# Shaping an antibody against a DUF2249 domain

This site poses a problem of mixed chemistry. On the target, a DUF2249 domain-containing protein from Pseudomonadota, nonpolar helix surfaces lie beside charged side chains and loop backbone. Covering nonpolar surface is generally favorable, but polar groups that lose their water need new partners. The binder that has to balance these demands is an antibody Fv.

Target sequence: MNDLLDLRALPAPEPMERVLDALDSLADGARLRVLLAREPHPLYGILARTGYRWRSEWQDDGCLVTIARNA

Starting Fv: VH: QVQLVQSGAEVKKPGASVKVSCKASGYLSTPFMMNWMRQAPGQGLEWMGWIFSSNGMTTYADKFQGRVTFTLDTSISTAYMELSRLRSDDTAVYYCAREDFDMDAYDKKVIWGQGTLVTVSS VL: DVVMTQSPLSLPVTLGQPASISCRSSQSVQNDNGINFLHWYLQKPGQSPQLLIYEASNRLSGVPDRFSGSGSGTDFTLKISRVEAEDVGVYYCMQDFNRRPTFGQGTKLEIK

This is the structural model for those sequences.
Amino acid sequence: MNDLLDLRALPAPEPMERVLDALDSLADGARLRVLLAREPHPLYGILARTGYRWRSEWQDDGCLVTIARNA
Amino acid sequence: QVQLVQSGAEVKKPGASVKVSCKASGYLSTPFMMNWMRQAPGQGLEWMGWIFSSNGMTTYADKFQGRVTFTLDTSISTAYMELSRLRSDDTAVYYCAREDFDMDAYDKKVIWGQGTLVTVSS
Amino acid sequence: DVVMTQSPLSLPVTLGQPASISCRSSQSVQNDNGINFLHWYLQKPGQSPQLLIYEASNRLSGVPDRFSGSGSGTDFTLKISRVEAEDVGVYYCMQDFNRRPTFGQGTKLEIK
């Protein structure tokens, strides 16, 4: 799935809920791309401990996080 | 703002079980991990495991695997830790620590309960 | 499990003087994104632990700026530029890089 999930305008707790919901349905081998208003330090703790790896990249007005399941 | 209130001190005999509760005061809508730690008298902190609020996924430290169970009752904002087949070296203060995952927060947010003394003696 | 080793274990300090606490991990706690999953806690006498610094160097809001953290990979340091009476307690480093967090043994800071 190449779709971008743009969550920059959503108030708490909706961005985290939307990311977690999308991760629950993420197929093996697929990637989830999420655009957030700020660097999501709280998300990193979840990803590391629940079996995901990710890359973060700053854009003009957001942080793009690309997430995949660990092998 | 949010506080975690744990159940009171317990005295148990070897072989028994103990169930410690950890109730959140105030409204909490964000996903969280509830961590459980213990601290034996005069000793450092030891992590026991966590339970994830979103899907109930648990991870237990190897030392406690098979003896510990974490549960959540979201209707009353309460987490539970049950430790079975108690031994004297399970005597410790047991802590819950709530790790909130709020995307709007700049900081990591961790809230600790006050601790529950469990004494195991024959 | 990742073993966290603190030094010193006992740290008597004169009021107003600097203090430094070392934490070393048996394996790197830095991930592929360069994030160090290393955190510092203070447990004041009779209290629950409280977070001071997360991800090696990020000072929690409300923590005085005399506290600073540094390091990466396996070697980390907590510094207090000028020790105050309220800084007394036991300091712990903790890693949560993998699914099994572990704590250092603790460093007891006291005023001499």
């Amino acid at each position: 799935m190449n779709d971008l999930l743009d969550l920059r305008a959503l108030p708490a707790p909706e961005p985290m809920e939307r990311v977690l919901d999308a991760l629950d349905s993420l197929a093996d081998g697929a990637r989830l791309r999420v655009l957030l208003a700020r660097e999501p330090h709280p998300l990193y703790g979840i990803l590391a401990r629940t079996g995901y790896r990710w890359r973060s990249e700053w854009q003009d007005d957001g942080c793009l996080v690309t997430i995949a399941r660990n092998a | 703002q949010v506080q975690l209130v744990q159940s009171g001190a317990e005295v148990k005999k070897p072989g028994a079980s103990v169930k410690v509760s950890c109730k959140a005061s105030g409204y909490l809508s964000t996903p969280f991990m509830m961590n459980w730690m213990r601290q034996a008298p005069g000793q450092g902190l030891e992590w026991m495991g966590w339970i994830f609020s979103s899907n109930g996924m648990t991870t237990y430290a190897d030392k406690f695997q098979g003896r510990v169970t974490f549960t959540l009752d979201t209707s009353i904002s309460t987490a539970y830790m049950e430790l079975s087949r108690l031994r004297s070296d399970d005597t410790a203060v047991y802590y819950c620590a709530r790790e909130d995952f709020d995307m709007d927060a700049y900081d990591k947010k961790v809230i600790w309960g006050q601790g529950t003394l469990v004494t195991v003696s024959s | 499990d990742v073993v966290m080793t603190q030094s010193p274990l006992s740290l008597p300090v004169t009021l107003g003087q600097p203090a430094s606490i070392s934490c070393r991990s048996s394996q790197s706690v830095q991930n592929d994104n360069g994030i160090n999953f290393l955190h510092w806690y203070l447990q004041k006498p009779g209290q629950s632990p409280q977070l001071l610094i997360y991800e090696a160097s990020n000072r929690l809001s409300g923590v005085p700026d005399r506290f600073s953290g540094s390091g990466s990979g396996t070697d980390f340091t907590l510094k207090i530029s000028r020790v105050e009476a309220e800084d007394v307690g036991v300091y712990y480093c903790m890693q949560d890089f993998n699914r099994r967090p572990t704590f250092g043994q603790g460093t007891k800071l006291e005023i001499k």

All structures and binding changes here are computed predictions, and none is confirmed by measurement. Binder residues are marked HC (heavy chain) or LC (light chain), and unmarked residues belong to the target. Numbering runs sequentially along each chain. Each variant is compared with the baseline, the best design so far, and its replacements are carried forward only where stated.

## The light-chain rim and the HC CDR3 loop

Variant 1 combines LC I35V and LC F37Y in CDR1. LC Ile35 rests against target Tyr44, and LC Phe37 against Tyr44, Ala48 and Trp54. Is the result a better binder, a worse one, or an equivalent?

Prediction: Equivalent. Neither new residue holds a steady contact, and LC Asn33 loses Trp54. Elsewhere, LC Asp96 gains a salt bridge to Arg49 and HC Phe52 reaches Thr50, which may compensate.

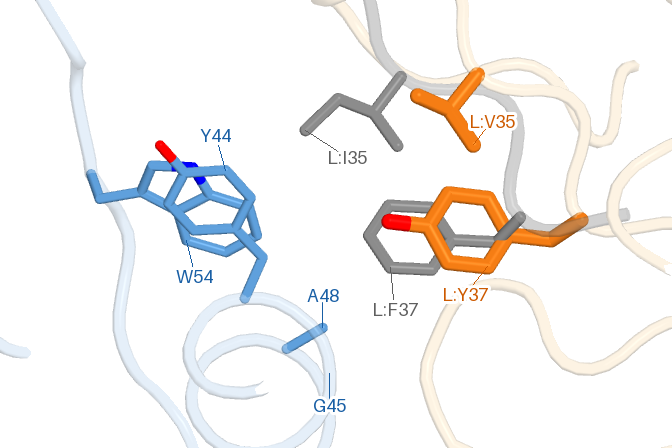
LC F37Y and LC I35V near target Tyr44, Gly45, Ala48 and Trp54, with old side chains gray, new ones orange and target residues blue. Here and below, any dashes link polar atoms that lie close in one sampled model; the discussion ignores those that don't recur across predictions.

Variant 2 pairs HC F101D with LC E55H. HC Phe101, in CDR3, lies against Met16, Pro42 and Ile46, while LC Glu55, in CDR2, hydrogen-bonds to His41. Could the pair cost the binder some of its grip?

Prediction: Yes, the grip loosens. The complex cannot be placed reliably. A carboxylate probably suits this nonpolar patch poorly, although either replacement could be responsible.

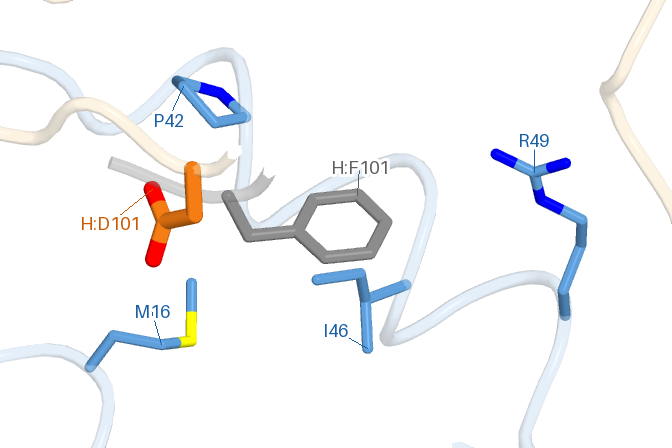
HC F101D with target Met16, Pro42, Ile46 and Arg49.

Variant 3 carries HC E99Y and HC M103V, both in CDR3. HC Glu99 forms a salt bridge with Arg49, and HC Met103 nestles among Pro15, Met16, Leu36, Pro40 and Leu43. What would you expect this to do to binding, if anything?

Prediction: Probably weaken it. No dependable binding geometry emerges. Tyrosine lacks the negative charge and valine lacks methionine's flexible reach, so either or both may contribute.

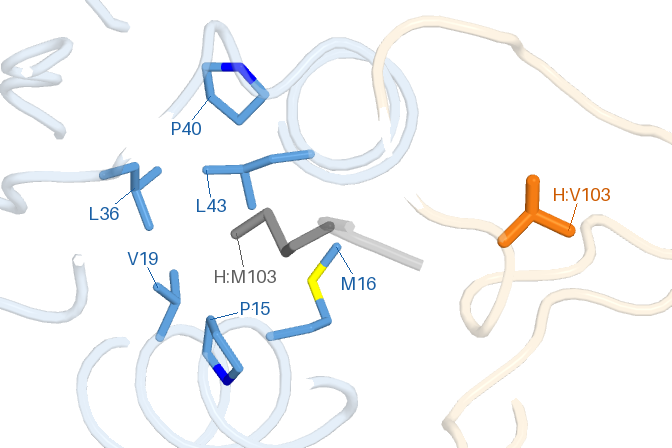
HC M103V, overlaid on the baseline pose, among target Pro15, Met16, Val19, Leu36, Pro40 and Leu43.

## Around Arg49 and out to the margins

Variant 4 makes the replacement HC S54V in CDR2, where serine only grazes Leu20. Does this raise, lower or preserve binding?

Prediction: It preserves binding. Valine also just grazes Leu20, so its added nonpolar surface apparently finds little to cover.

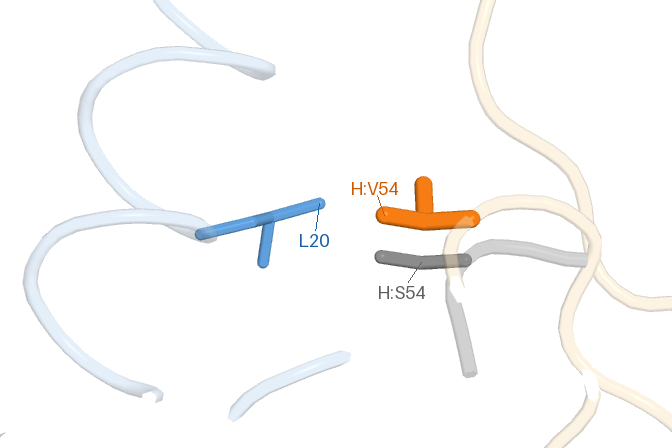
HC S54V beside target Leu20.

Variant 5 joins HC N35G in CDR1 with LC F97Y in CDR3. The original residues lightly brush Arg49 and Ala48, respectively. Is this binder better, worse or equivalent?

Prediction: Equivalent. The glycine has no lasting target contact, and the tyrosine stays at the fringe of Ala48. Neither change seems to disturb a substantial interaction.

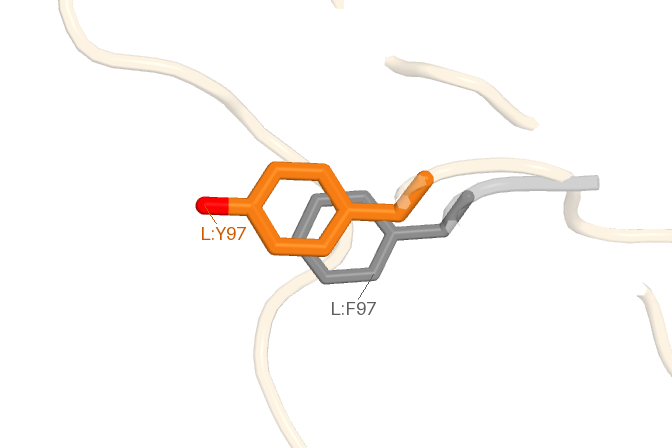
LC F97Y, with no target residue near enough to draw.

Variant 6 introduces HC E99R, exchanging the glutamate that pairs with Arg49. Could this cost some grip on the target?

Prediction: Yes, the grip loosens greatly. The bound arrangement is too uncertain to describe. The likely cause is that attraction to Arg49 becomes repulsion, in a spot where HC Lys108 already supplies positive charge.

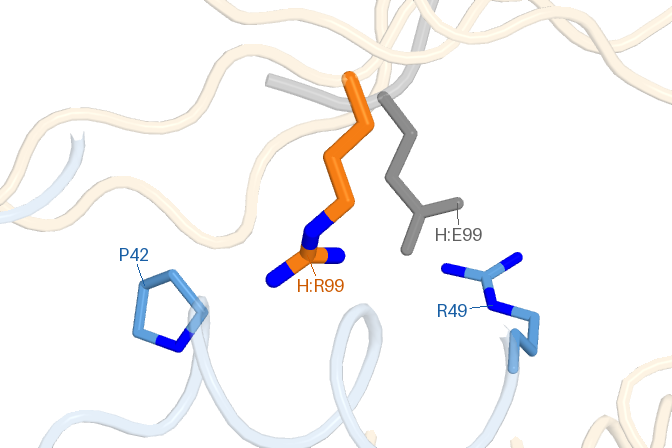
HC E99R, overlaid on the baseline pose, near target Pro42 and Arg49.

Variant 7 has LC E55D. The glutamate both leans on His41 and hydrogen-bonds to it. What, if anything, should a shorter acid do to binding strength?

Prediction: Probably nothing. Aspartate scarcely reaches His41 and the hydrogen bond disappears, suggesting that this bond contributes little overall.

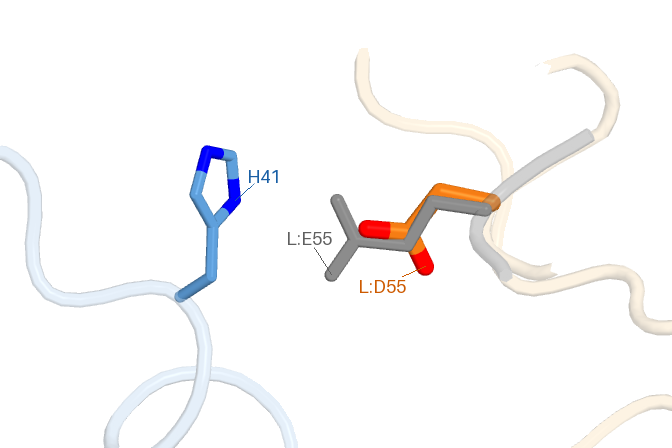
LC E55D beside target His41.

Variant 8 uses HC Y106G to remove a CDR3 ring that skims Arg38. Is binding raised, lowered or preserved?

Prediction: Preserved. Glycine remains in marginal contact with Arg38, so the ring appears dispensable for this interface.

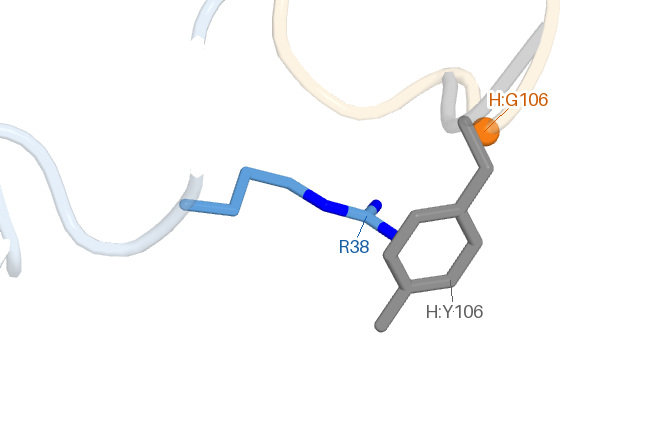
HC Y106G beside target Arg38.

## The Trp54 strand and the neighboring helix

Variant 9 brings LC N31S into CDR1, where asparagine makes only glancing contact with Trp54. Would you rate it better, worse or equivalent?

Prediction: A far better binder, and the new baseline. Serine settles against Trp54, perhaps because a smaller side chain allows a closer approach. The heavy chain also adjusts, gaining contacts at Pro42, Gly45 and Thr50 while giving up others at Ala12, Met16 and Leu43, so the benefit may extend beyond one residue.

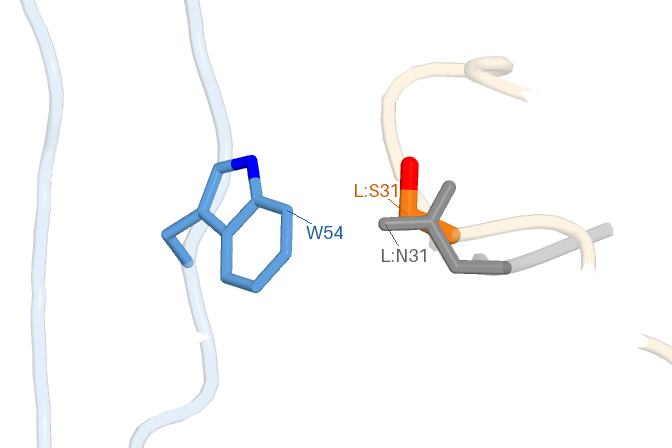
LC N31S beside target Trp54.

Variant 10 applies HC E99D, shortening the acid that forms a salt bridge with Arg49. Might the binder lose some of its grip?

Prediction: Yes, the grip loosens. Aspartate keeps the salt bridge, while HC Phe101 gains contact with Arg49 and HC Phe52 loses Thr50. The shorter reach may shift the packing in this baseline, but the contacts give no firm explanation.

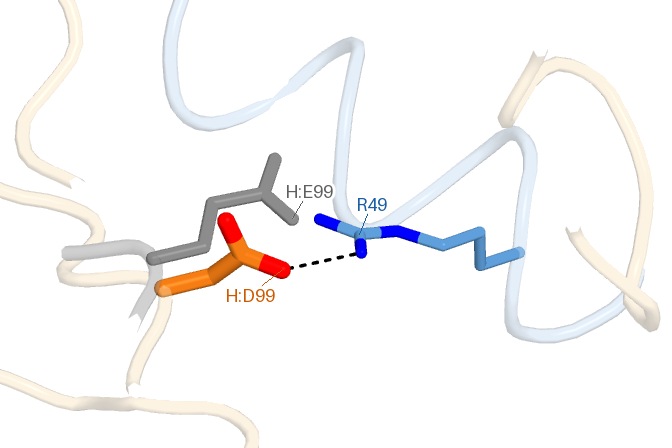
HC E99D beside target Arg49.

Variant 11 places HC M57E in CDR2, where methionine rests on Thr50. What effect on binding would you expect, if any?

Prediction: Probably stronger binding, and this variant becomes the baseline, with LC N31S retained. Glutamate hardly meets Thr50, so direct contacts do not explain the gain. Longer-range attraction to Arg49 is one possibility.

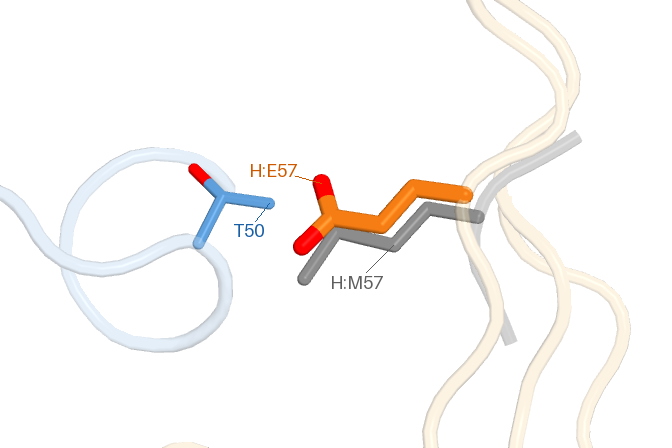
HC M57E beside target Thr50.

Variant 12 contains LC R99G in CDR3. In the baseline, this arginine just brushes Ala48, Arg49 and Thr50. Does removing its side chain raise, lower or preserve binding?

Prediction: It lowers binding sharply. Glycine forms a backbone-to-backbone hydrogen bond with Ala48, and LC Phe97 closes onto that residue, but HC Phe52 loses Thr50 and LC Ile35 loses His41. Glycine's flexibility may change how the loop sits. A residue with faint target contacts can evidently still matter.

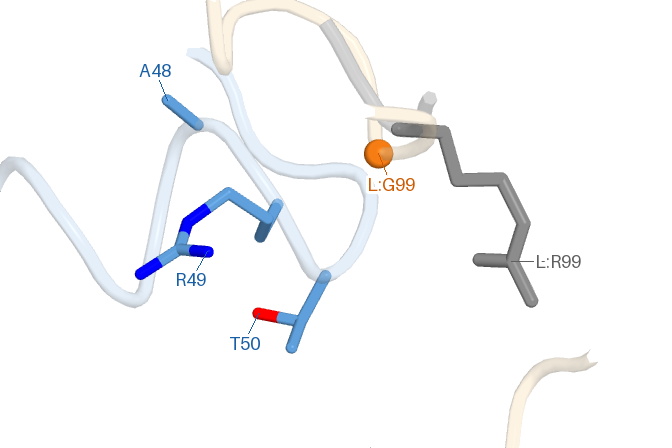
LC R99G near target Ala48, Arg49 and Thr50.

## Across the helices, from Met16 to Thr50

Variant 13 combines HC P31V with HC E99D. The CDR1 proline lies against Met16 and Leu20, and the glutamate pairs with Arg49. Is the combination better, worse or equivalent?

Prediction: Equivalent. Valine keeps the proline's partners, and aspartate keeps the salt bridge. HC Phe52 again loses Thr50, among other shifts, while LC Phe97 gains Ala48. The penalty of variant 10 does not recur, but both the baseline and the accompanying replacement differ, leaving the cause open.

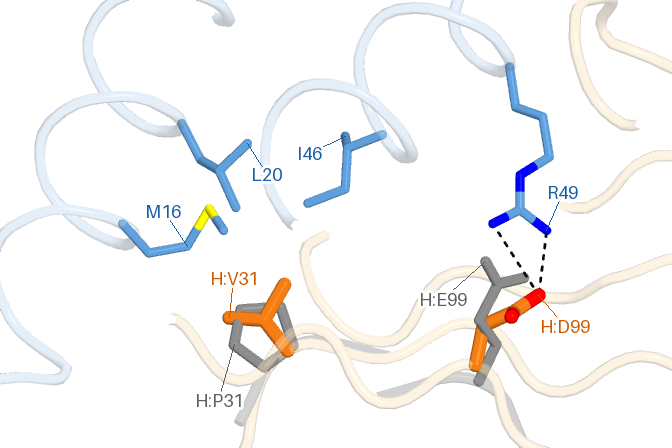
HC P31V and HC E99D with target Met16, Leu20, Ile46 and Arg49.

Variant 14 has LC F97L, replacing a ring at the outskirts of Ala48 and Trp54. Could that cost any grip?

Prediction: No, the grip stays about as before. Leucine retains a faint contact with Ala48 alone. Together with the tyrosine in variant 5, this suggests a tolerant position.

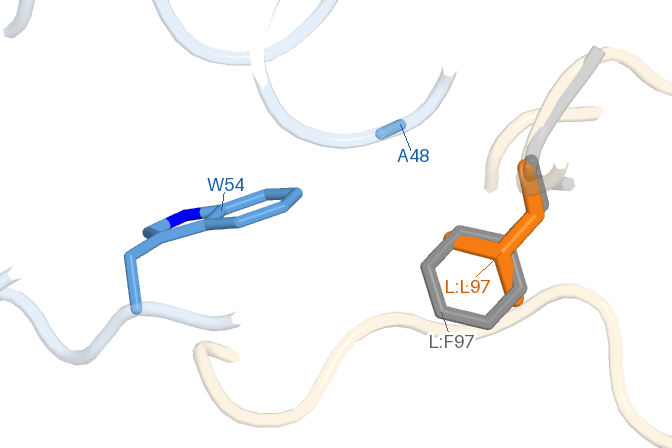
LC F97L near target Ala48 and Trp54.

Variant 15 takes HC P31V alone, at the proline that covers Met16 and Leu20. What would you expect it to do to binding strength?

Prediction: Probably nothing. Valine covers the same residues, so a compact nonpolar side chain seems sufficient, with or without proline's ring.

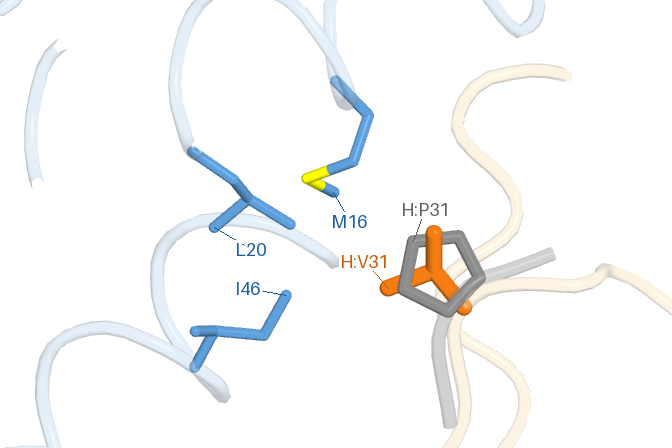
HC P31V near target Met16, Leu20 and Ile46.

Variant 16 couples HC F52R in CDR2 with HC D104F in CDR3. In the baseline, the phenylalanine sits against Ile46 and Thr50, and the aspartate against Ala12. Do these replacements raise, lower or preserve binding?

Prediction: They lower it greatly. HC Arg52 keeps Thr50 and forms a salt bridge with Asp24. HC Phe104 spreads over Pro11, Ala12, Pro15 and Arg38, with a backbone hydrogen bond to the last. However, HC Met33 loses Arg49, and HC Phe101 loses Pro42 and Gly45. The new contacts may come at the expense of central packing, though neither replacement can be singled out.

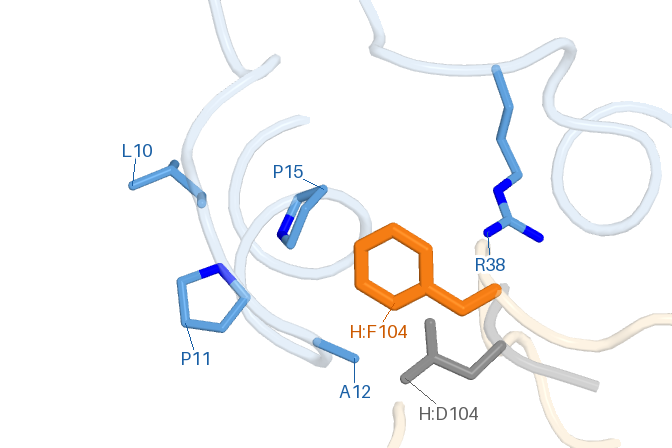
HC D104F among target Leu10, Pro11, Ala12, Pro15 and Arg38.

Variant 17 pairs HC T30N in CDR1 with HC S54H in CDR2. The threonine has no steady target partner, and the serine only grazes Leu20. Does this make a better, worse or equivalent binder?

Prediction: A better binder, and both replacements enter the baseline. Histidine lies against Leu20, Asp21 and Asp24 and hydrogen-bonds to Asp24, while asparagine skims Ala12 and Pro13. HC Asp104 also regains hydrogen bonds to Ala12 and Arg38. Histidine offers reach and polarity that valine lacks in variant 4, a plausible advantage, but the gain belongs to the pair.

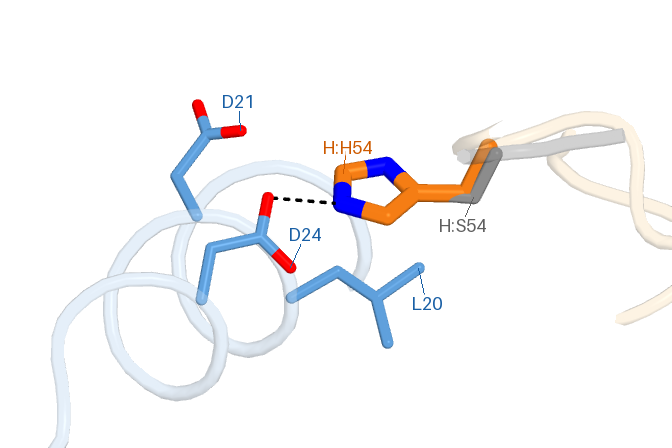
HC S54H near target Leu20, Asp21 and Asp24.

Variant 18 changes both CDR1 loops, through HC M33W and LC F37V. The methionine rests on Arg49, and the phenylalanine on Tyr44, Ala48 and Trp54. Could the binder give up some grip?

Prediction: Yes, a great deal. Tryptophan covers Ile46, Arg49 and Thr50, but valine holds no steady contact. LC Ser31 also leaves Trp54, and LC Asn33 loses hydrogen bonds to Tyr44 and Ser56. Added bulk on one chain, lost bulk on the other, or both may unseat the LC loop.

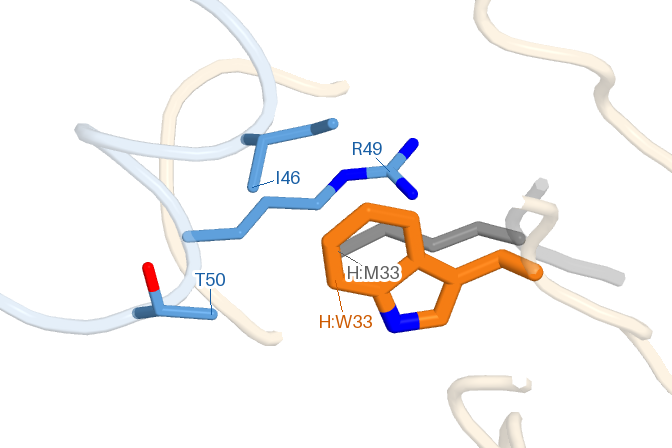
HC M33W near target Ile46, Arg49 and Thr50.

## The whole interface

The best design overall is variant 17, which carries HC T30N, HC S54H, HC M57E and LC N31S. It is predicted to bind far better than the starting Fv, and its interface is modelled with confidence.

Final Fv: VH: QVQLVQSGAEVKKPGASVKVSCKASGYLSNPFMMNWMRQAPGQGLEWMGWIFSHNGETTYADKFQGRVTFTLDTSISTAYMELSRLRSDDTAVYYCAREDFDMDAYDKKVIWGQGTLVTVSS VL: DVVMTQSPLSLPVTLGQPASISCRSSQSVQSDNGINFLHWYLQKPGQSPQLLIYEASNRLSGVPDRFSGSGSGTDFTLKISRVEAEDVGVYYCMQDFNRRPTFGQGTKLEIK

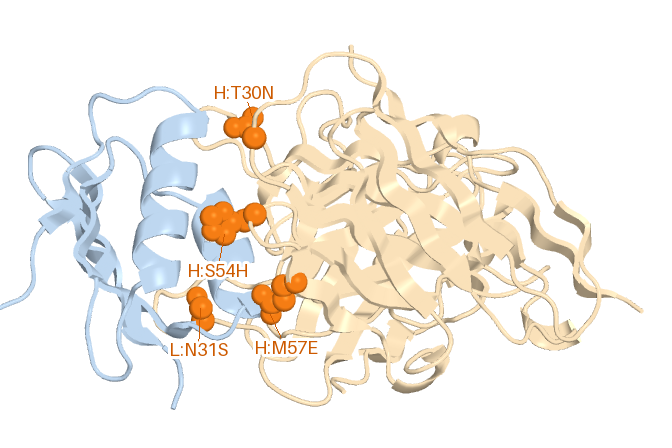
The final complex, with the target pale blue, the binder pale orange and side chains that differ from the start as orange spheres.

The predictions favor an acid facing target Arg49. Glutamate at HC 99 is the most dependable choice, and LC Asp96 adds its own salt bridge in the final model. Around this charged center they favor keeping nonpolar side chains: HC Met33 and HC Trp50 along Arg49, HC Phe52 and HC Phe101 on Ile46, and the flexible HC Met103 among Pro15, Met16 and Leu36. Much of that support comes from paired replacements or modelled contacts alone.

Toward the edges, they favor a small serine at LC 31 against Trp54, an aromatic ring at LC 37, glutamate at HC 57, and histidine at HC 54 reaching Asp24, accompanied by asparagine at HC 30. HC 31, HC 106 and LC 97 tolerate the alternatives tried.

They disfavor positive charge at HC 99, glycine at LC 99, and the combinations that put charge in place of the central phenylalanines or shrink HC Met103 or LC Phe37 to valine. Extra contacts alone do not ensure stronger predicted binding, so judge each replacement by what happens across the whole interface.